User: Which surface does this minibinder cover on its target, a DUF1476 domain-containing protein from Rhizobiaceae?

Target sequence: MNSLKQRADAFESQYARQQELLFKVKARRNALVGRWAAAAMGRTDAEGYARDLASGQANEPHRLLERLRQDFEAAGVSVKDSEIEARMTELLDQATEDLYRRA

Starting binder: SEYEKIMNMLEYISAQGLFSKGTEKALKALLKALEARAEAIKDDPGMADTLSDVNAAIKVTNIVLRQIKQHQ

Backbone model:
């Protein structure tokens, strides 16, 4: 029952679950960033905006930054790249807490 | 067995996050050696259990190499 094949299959399953959790953490981070950005832009569709960001850019943080830069510019709101990056970092920590420690 | 020790090492690297470029190089060399071993015994019915062990080690080595690339 404890063949090396079974160990390898279990390792693969654990890796796949870790990748699922990491994807969910990144998607949650993008939703939180979207809510912050929507408030800063004065958007009335914050939940829809956050949902869109969560679905589209979870594994590509540079694309999230580029999308936010463009959307801030279109809204006429001045936000530096460094502030966006700081928010992404801060909210990744919060998203990790949300998904790993939720009640 | 030799392959059990290899599996122990791979699991340790993954669990401890030992994802250096030196480790990556060593695991690429290990992967080549394992693939050569599998090829050498693939058609020998007396080696089927060994081939299963070798293939298990190949699978985990590939996954750990993927983990290392993701951390770079």
């Amino acid at each position: 029952m404890n063949s090396l094949k079974q160990r390898a299959d279990a390792f693969e399953s654990q890796y796949a679950r870790q990748q699922e959790l990491l994807f969910k953490v990144k998607a949650r981070r993008n939703a939180l960033v979207g809510r912050w950005a929507a408030a800063a832009m004065g958007r009335t569709d914050a939940e829809g905006y956050a949902r869109d960001l969560a679905s589209g850019q979870a594994n590509e943080p540079h694309r999230l930054l580029e999308r936010l830069r463009q959307d801030f510019e279109a809204a006429g709101v001045s936000v530096k790249d460094s502030e966006i990056e700081a928010r992404m970092t801060e909210l990744l920590d919060q998203a990790t807490e949300d998904l790993y420690r939720r009640a | 067995s030799e392959y059990e020790k290899i599996m122990n090492m791979l699991e340790y690297i993954s669990a401890q996050g030992l994802f250096s470029k030196g480790t990556e190089k060593a695991l690429k060399a290990l992967l080549k050696a394992l693939e050569a071993r599998a090829e050498a015994i693939k058609d020998d019915p007396g080696m089927a259990d060994t081939l299963s062990d070798v293939n298990a080690a190949i699978k985990v080595t590939n996954i750990v190499l993927r983990q290392i690339k993701q951390h770079q």

Model: Its first and third helices lie along the target's N-terminal helix. There the target offers L4, A8, F11 and Y15 for packing, flanked by charged R7, D9 and E12. All structures and outcomes discussed here are computed, so they are plausible but untested by experiment.

User: The first trial changes the binder's third helix with V60Q. What happens?

Model: Predicted binding is weaker. Valine packs against target A8 and F11, while glutamine keeps only F11. A polar amide probably suits this nonpolar patch less well, and V60 stays.

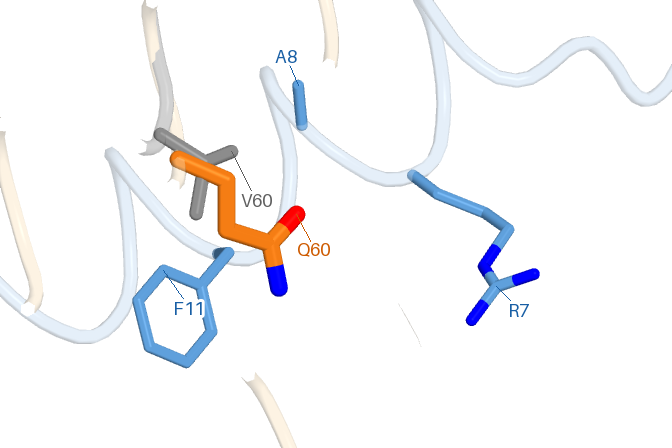
V60Q beside target R7, A8 and F11, with the old side chain gray, the new one orange and target residues blue. The close-ups each come from a single predicted structure, whose polar contacts are dashed; the text goes by what most predictions agree on, which may be fewer bonds.

User: What about H71Y, at the end of that helix?

Model: The modelled interaction is about the same. Neither ring makes steady contact with the target in this pose, and the change is not kept.

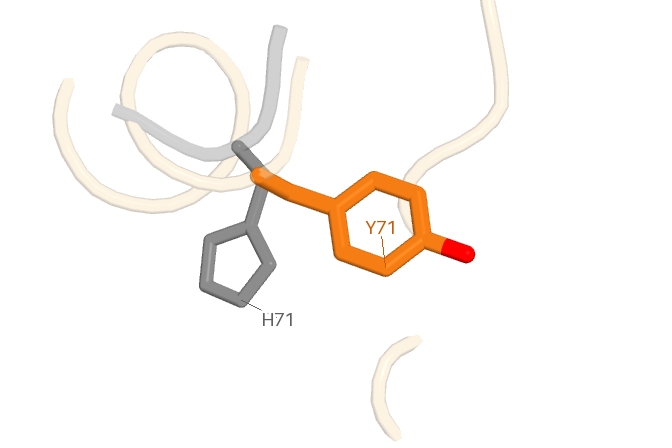
H71Y, with no target residue close enough to be drawn.

User: And E11Q, V64I, R66K and Q67L together?

Model: Predicted binding hardly moves. Binder Q11 replaces a salt bridge to target R7 with a hydrogen bond. I64 and L67 preserve packing on target F11 and Y15 respectively, while K66 only grazes Y15. Largely similar contacts may explain the tie, and the starting design stays.

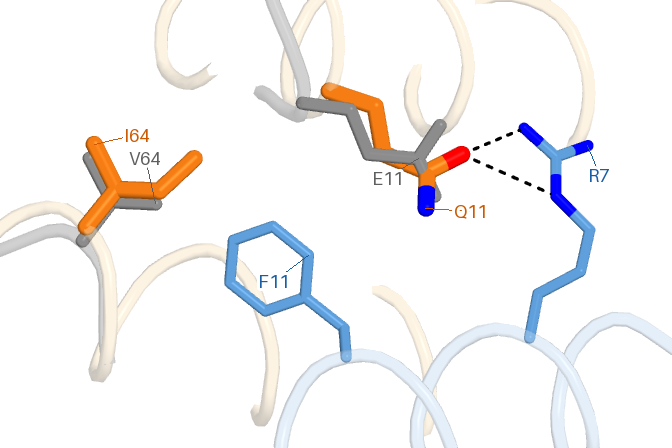
E11Q and V64I with target R7 and F11.

User: What does I63K do in the third helix?

Model: It is predicted to strengthen binding. Isoleucine packs on target F11, E12 and Y15. Lysine gives up Y15 but adds a salt bridge to E12, its hydrocarbon stem still lying against F11. The pose also shifts: binder F19 reaches target Y100, and binder Q70 makes a backbone hydrogen bond with target K26. Both the charge pairing and the wider footprint probably help. This becomes the best design so far.

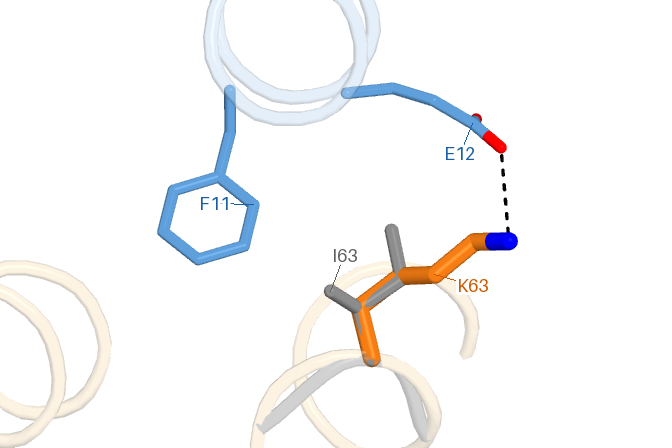
I63K with target F11 and E12, the old binder laid onto the new pose.

User: On that background, what about G22E, A57L, Q67Y and H71Y?

Model: The modelled interaction gets stronger. Where binder Q67 packs only on target Q18, tyrosine spreads across F11, Y15, Q18 and L22. Binder H71, which in this pose already touches target L22 and L92 and hydrogen-bonds to T96, becomes a tyrosine that also packs on T96. Binder positions 22 and 57 make no steady contact before or after.

The broad aromatic packing is a likely cause, though no change is isolated here. Position 71 now reaches the target, as it does not in the lone H71Y trial. All four changes carry forward into the best design so far.

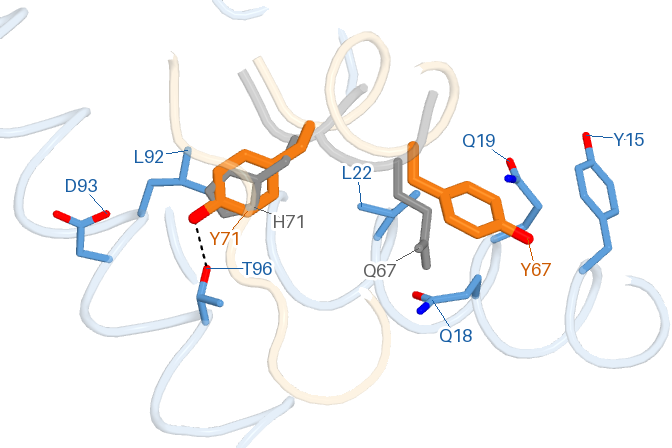
H71Y and Q67Y with target Y15, Q18, L22, L92 and T96.

User: How do K63I, Y67M, Q70E and Y71H fare?

Model: Predicted binding is much weaker. Binder I63 regains target Y15 but cannot form the salt bridge to E12. M67 loses target Q18 and L22, E70 trades Q19, L22 and K26 for a hydrogen bond to Y15, and H71 has no steady partner. The binder seems to retreat toward its original footprint, and the set is dropped.

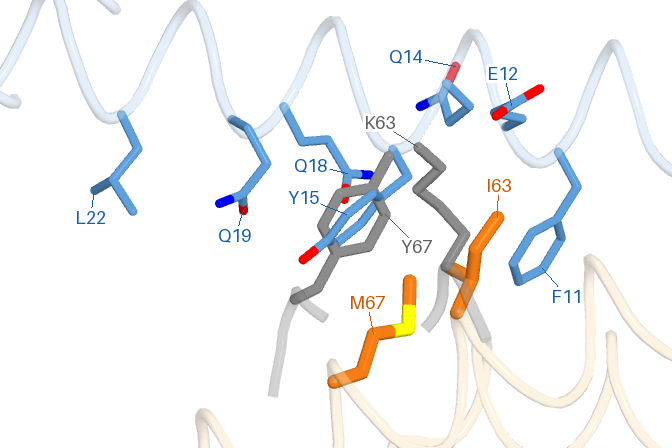
Y67M and K63I with target F11, E12, Y15, Q18 and L22.

User: What about E11W, D53A, V60I and Q70N?

Model: They are predicted to diminish binding. Binder W11 packs on target A10, F11 and Q14 but gives up the R7 salt bridge. A53 touches target M1 instead of N2 and L4, and the shorter N70 keeps only the backbone hydrogen bond with K26. I60 adds packing on target E12. The lost contacts apparently outweigh the new ones, so nothing is kept.

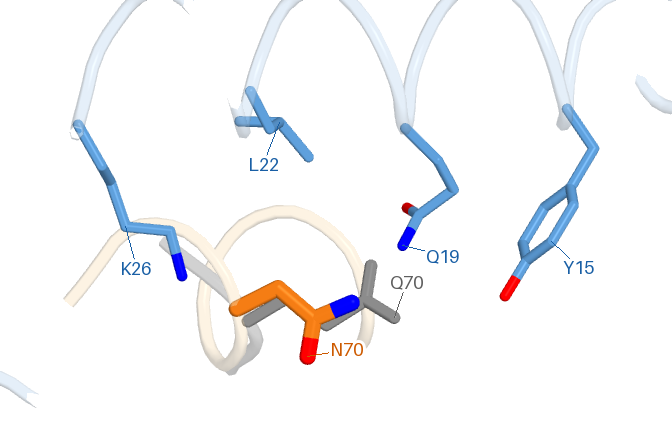
Q70N with target Y15, Q19, L22 and K26.

User: And S14M, L18A, F19I and A56V?

Model: The modelled interaction gets far weaker. Binder M14 packs more widely than serine but loses its hydrogen bonds to target Q18. In the binder's loop, I19 loses phenylalanine's packing on target L22 and Y100, and nearby backbone hydrogen bonds to R101 disappear. A18 remains marginal, and V56 still packs on target L4. A dislodged loop may be the main cost, and the set is discarded.

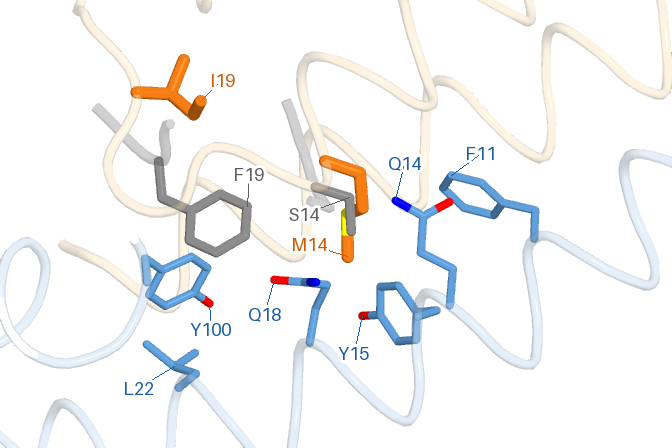
S14M and F19I with target F11, Q18, L22 and Y100.

User: What comes of A15S, G17T, L18M and K59H?

Model: This set is predicted to weaken binding sharply. Binder G17 makes a backbone hydrogen bond with target R101, whereas threonine packs on T96 instead. Glycine may permit a loop shape that a branched residue resists. H59 hydrogen-bonds to target E12 but loses lysine's salt bridge to D9. Binder positions 15 and 18 contribute little contact either way. None is kept.

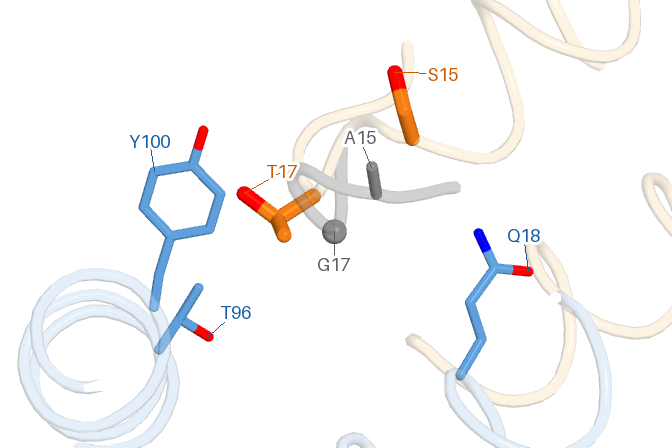
G17T and A15S with target Q18, T96 and Y100.

User: What about E4H, early in the first helix?

Model: Predicted binding is essentially unchanged. Glutamate only brushes target S3, L4 and R7, while histidine packs on L4. Binder S52 and D53 lose their hydrogen bonds to target N2. This edge seems to matter little, and E4 stays.

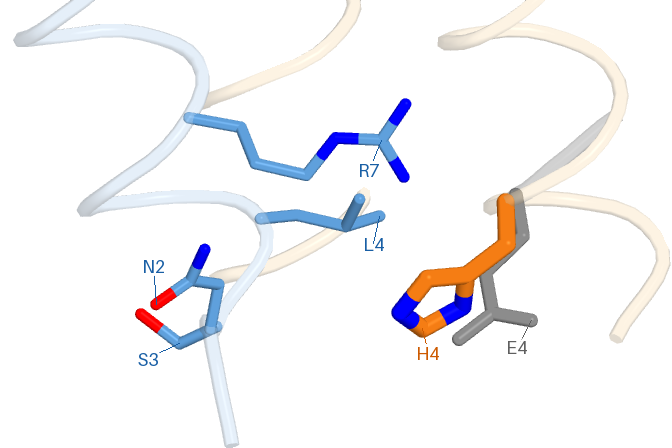
E4H with target N2, S3, L4 and R7.

User: Does reversing a charge with R66E matter?

Model: It leaves the modelled interaction about level. Arginine skims target Y15, and glutamate hydrogen-bonds to it. Tolerance of either charge suggests a peripheral position, and R66 remains.

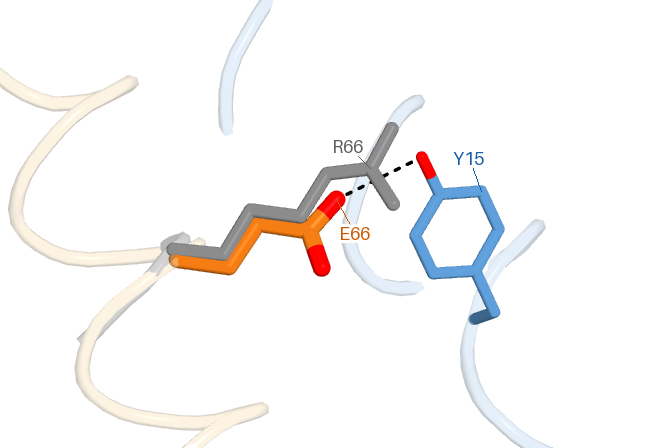
R66E with target Y15.

User: And D53Y, K59E, R66M and Y71W?

Model: Predicted binding is far weaker. Binder E59 loses the salt bridge to target D9 and puts negative charge near an acidic patch, a plausible penalty. Y53 keeps target L4 but loses N2, and M66 packs on Y15. W71 reaches target V25 and Y100, while binder F19 loses L22, perhaps through crowding. The blame cannot be divided, and all four are dropped.

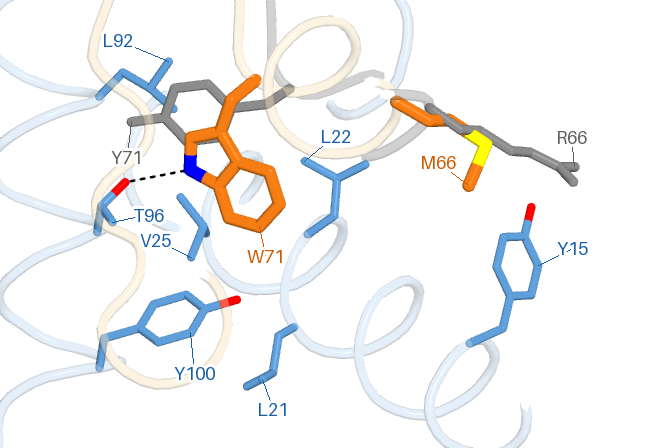
Y71W and R66M with target Y15, L22, V25, L92, T96 and Y100.

User: What does D49N do in the third helix?

Model: There is no clear change in predicted binding. Aspartate scarcely reaches target N2, and asparagine has no steady contact, so the charge here seems unimportant. D49 stays.

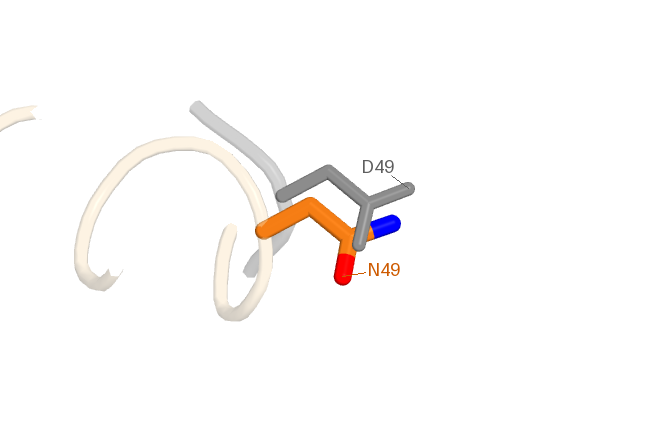
D49N, with no target residue near enough to be drawn.

User: How about M7V, E11K, G17V and Y67V?

Model: They are predicted to diminish binding greatly, and the binder cannot be placed with confidence, so its new contacts are unknown. The original binder M7 packs on target L4, R7 and A8, E11 pairs with R7, G17 bonds to R101, and Y67 spans F11 to L22. Shorter side chains at 7 and 67, a stiffer loop and a positive charge facing R7 could each hurt. The set is rejected.

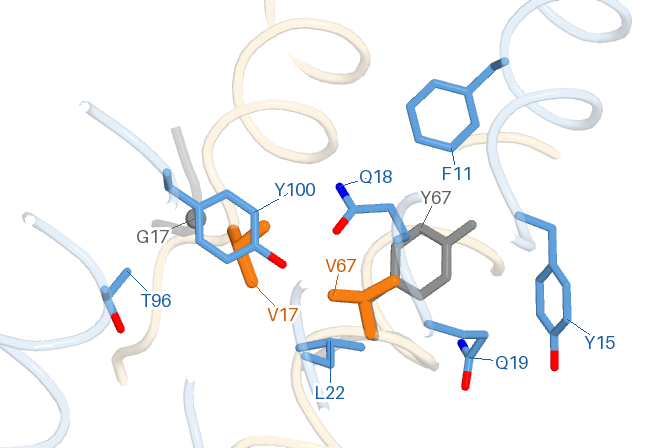
Y67V and G17V, laid onto the earlier design's pose, with target F11, Y15, Q18, L22, T96 and Y100.

User: What about K63I, Y67Q, Q70E and Y71H?

Model: The modelled interaction gets much weaker. Binder I63 lacks the salt bridge to target E12, Q67 holds only Y15, E70 bonds to Y15 and Q19 but loses L22 and K26, and H71 comes away. This echoes the methionine version, so neither residue at 67 rescues the other three changes. Nothing carries forward.

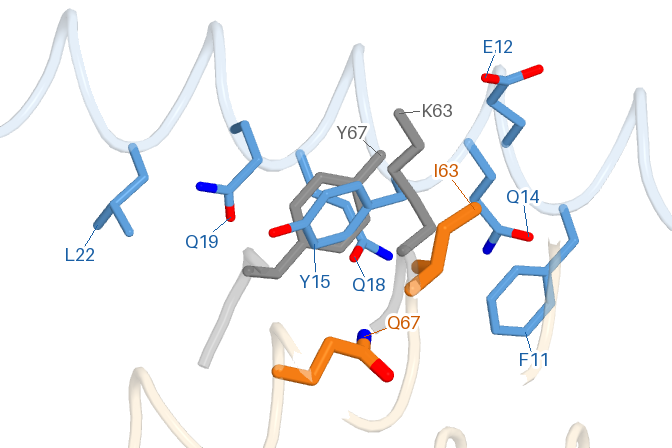
Y67Q and K63I with target F11, E12, Y15, Q18 and L22.

User: And Y3A, M7Y, E11S and Y71V?

Model: Predicted binding is again far weaker. Binder V71 touches target L22 and V25 but loses L92 and T96, and S11 gives up the R7 salt bridge. Y7 gains a hydrogen bond to the backbone of target R7 but loses A8, while binder position 3 stays marginal. Losing grip at both ends of the interface is a likely explanation, and the set is dropped.

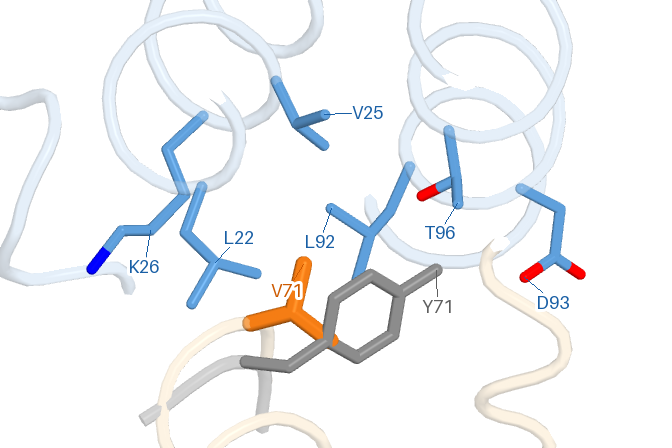
Y71V with target L22, V25, L92 and T96.

User: What happens with N8V, L10W, Q16H and Q70S?

Model: They are predicted to weaken binding severely, with no reliable bound arrangement to inspect. Beforehand, binder N8 hydrogen-bonds to target R7, L10 grazes F11, Q16 makes a backbone hydrogen bond with R101, and Q70 engages Q19, L22 and K26. Serine may be too short or tryptophan too bulky, but the cause is unresolved. None is adopted.

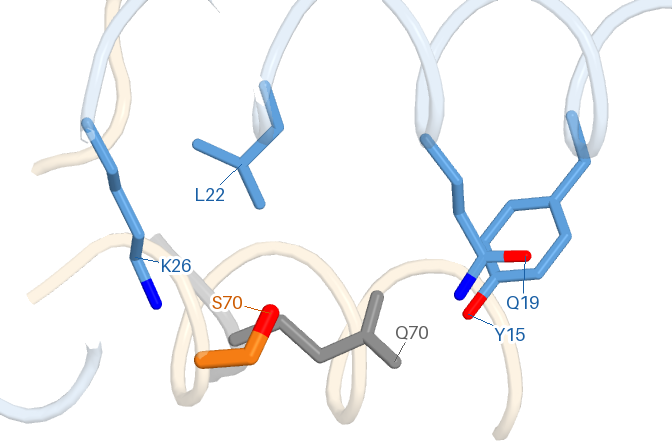
Q70S with target Y15, Q19, L22 and K26.

User: And N8A by itself?

Model: Predicted binding holds roughly steady. Alanine loses asparagine's hydrogen bond to target R7, so that bond appears dispensable. N8 nevertheless stays.

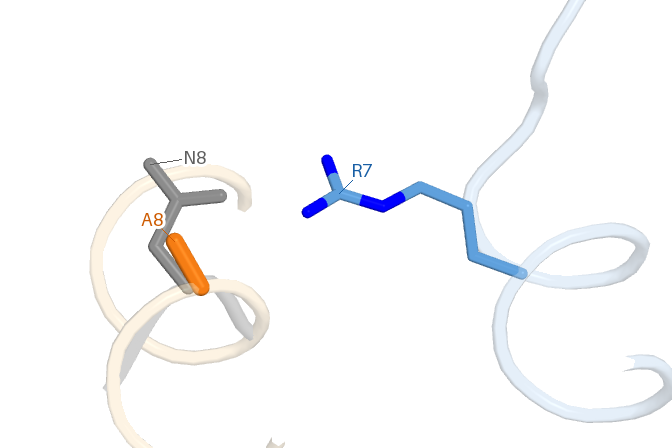
N8A with target R7.

User: What does V64Y do in the third helix?

Model: The modelled interaction gets weaker. Both residues pack on target F11, but with tyrosine, binder S14 loses its hydrogen bonds to target Q18. Since isoleucine is tolerated in an earlier set, the much larger ring may be nudging the first helix aside. V64 stays.

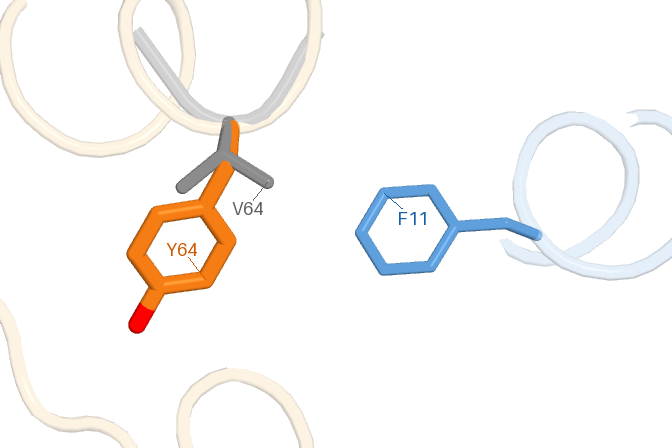
V64Y with target F11.

User: Which design is best overall?

Model: The one carrying G22E, A57L, I63K, Q67Y and H71Y. Its predicted binding is far stronger than the starting design's, and its interface is modelled with confidence.

Final binder: SEYEKIMNMLEYISAQGLFSKETEKALKALLKALEARAEAIKDDPGMADTLSDVNALIKVTNKVLRYIKQYQ

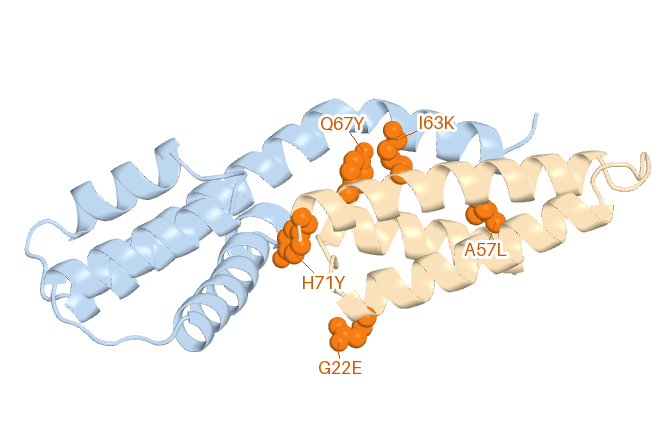
The whole final complex, with the target pale blue, the binder pale orange and side chains that differ from the start as orange spheres.

User: So what does this target want from a binder?

Model: The predictions favor compact nonpolar residues at binder 60 and 64 against target F11, and lysines at 59 and 63 facing target D9 and E12. Lysine 63 is the one gain shown by a single change.

Evidence from combined changes favors tyrosines at binder 67 and 71, spanning the target from F11 through L22 to L92 and T96, with glutamine at 70 reaching Q19 and K26. It also supports binder M7 on target L4, S14 bonding to Q18, and a loop with G17 and F19 against R101 and Y100. Binder 11 seems to suit glutamate or glutamine, which can bond to target R7.

Binder positions 4, 8, 49 and 66 tolerate the single changes tried. The predictions argue against glutamine at 60 and a bulky ring at 64 and, less directly, against an acid at 59, branching at 17 or smaller side chains at 19, 67, 70 and 71.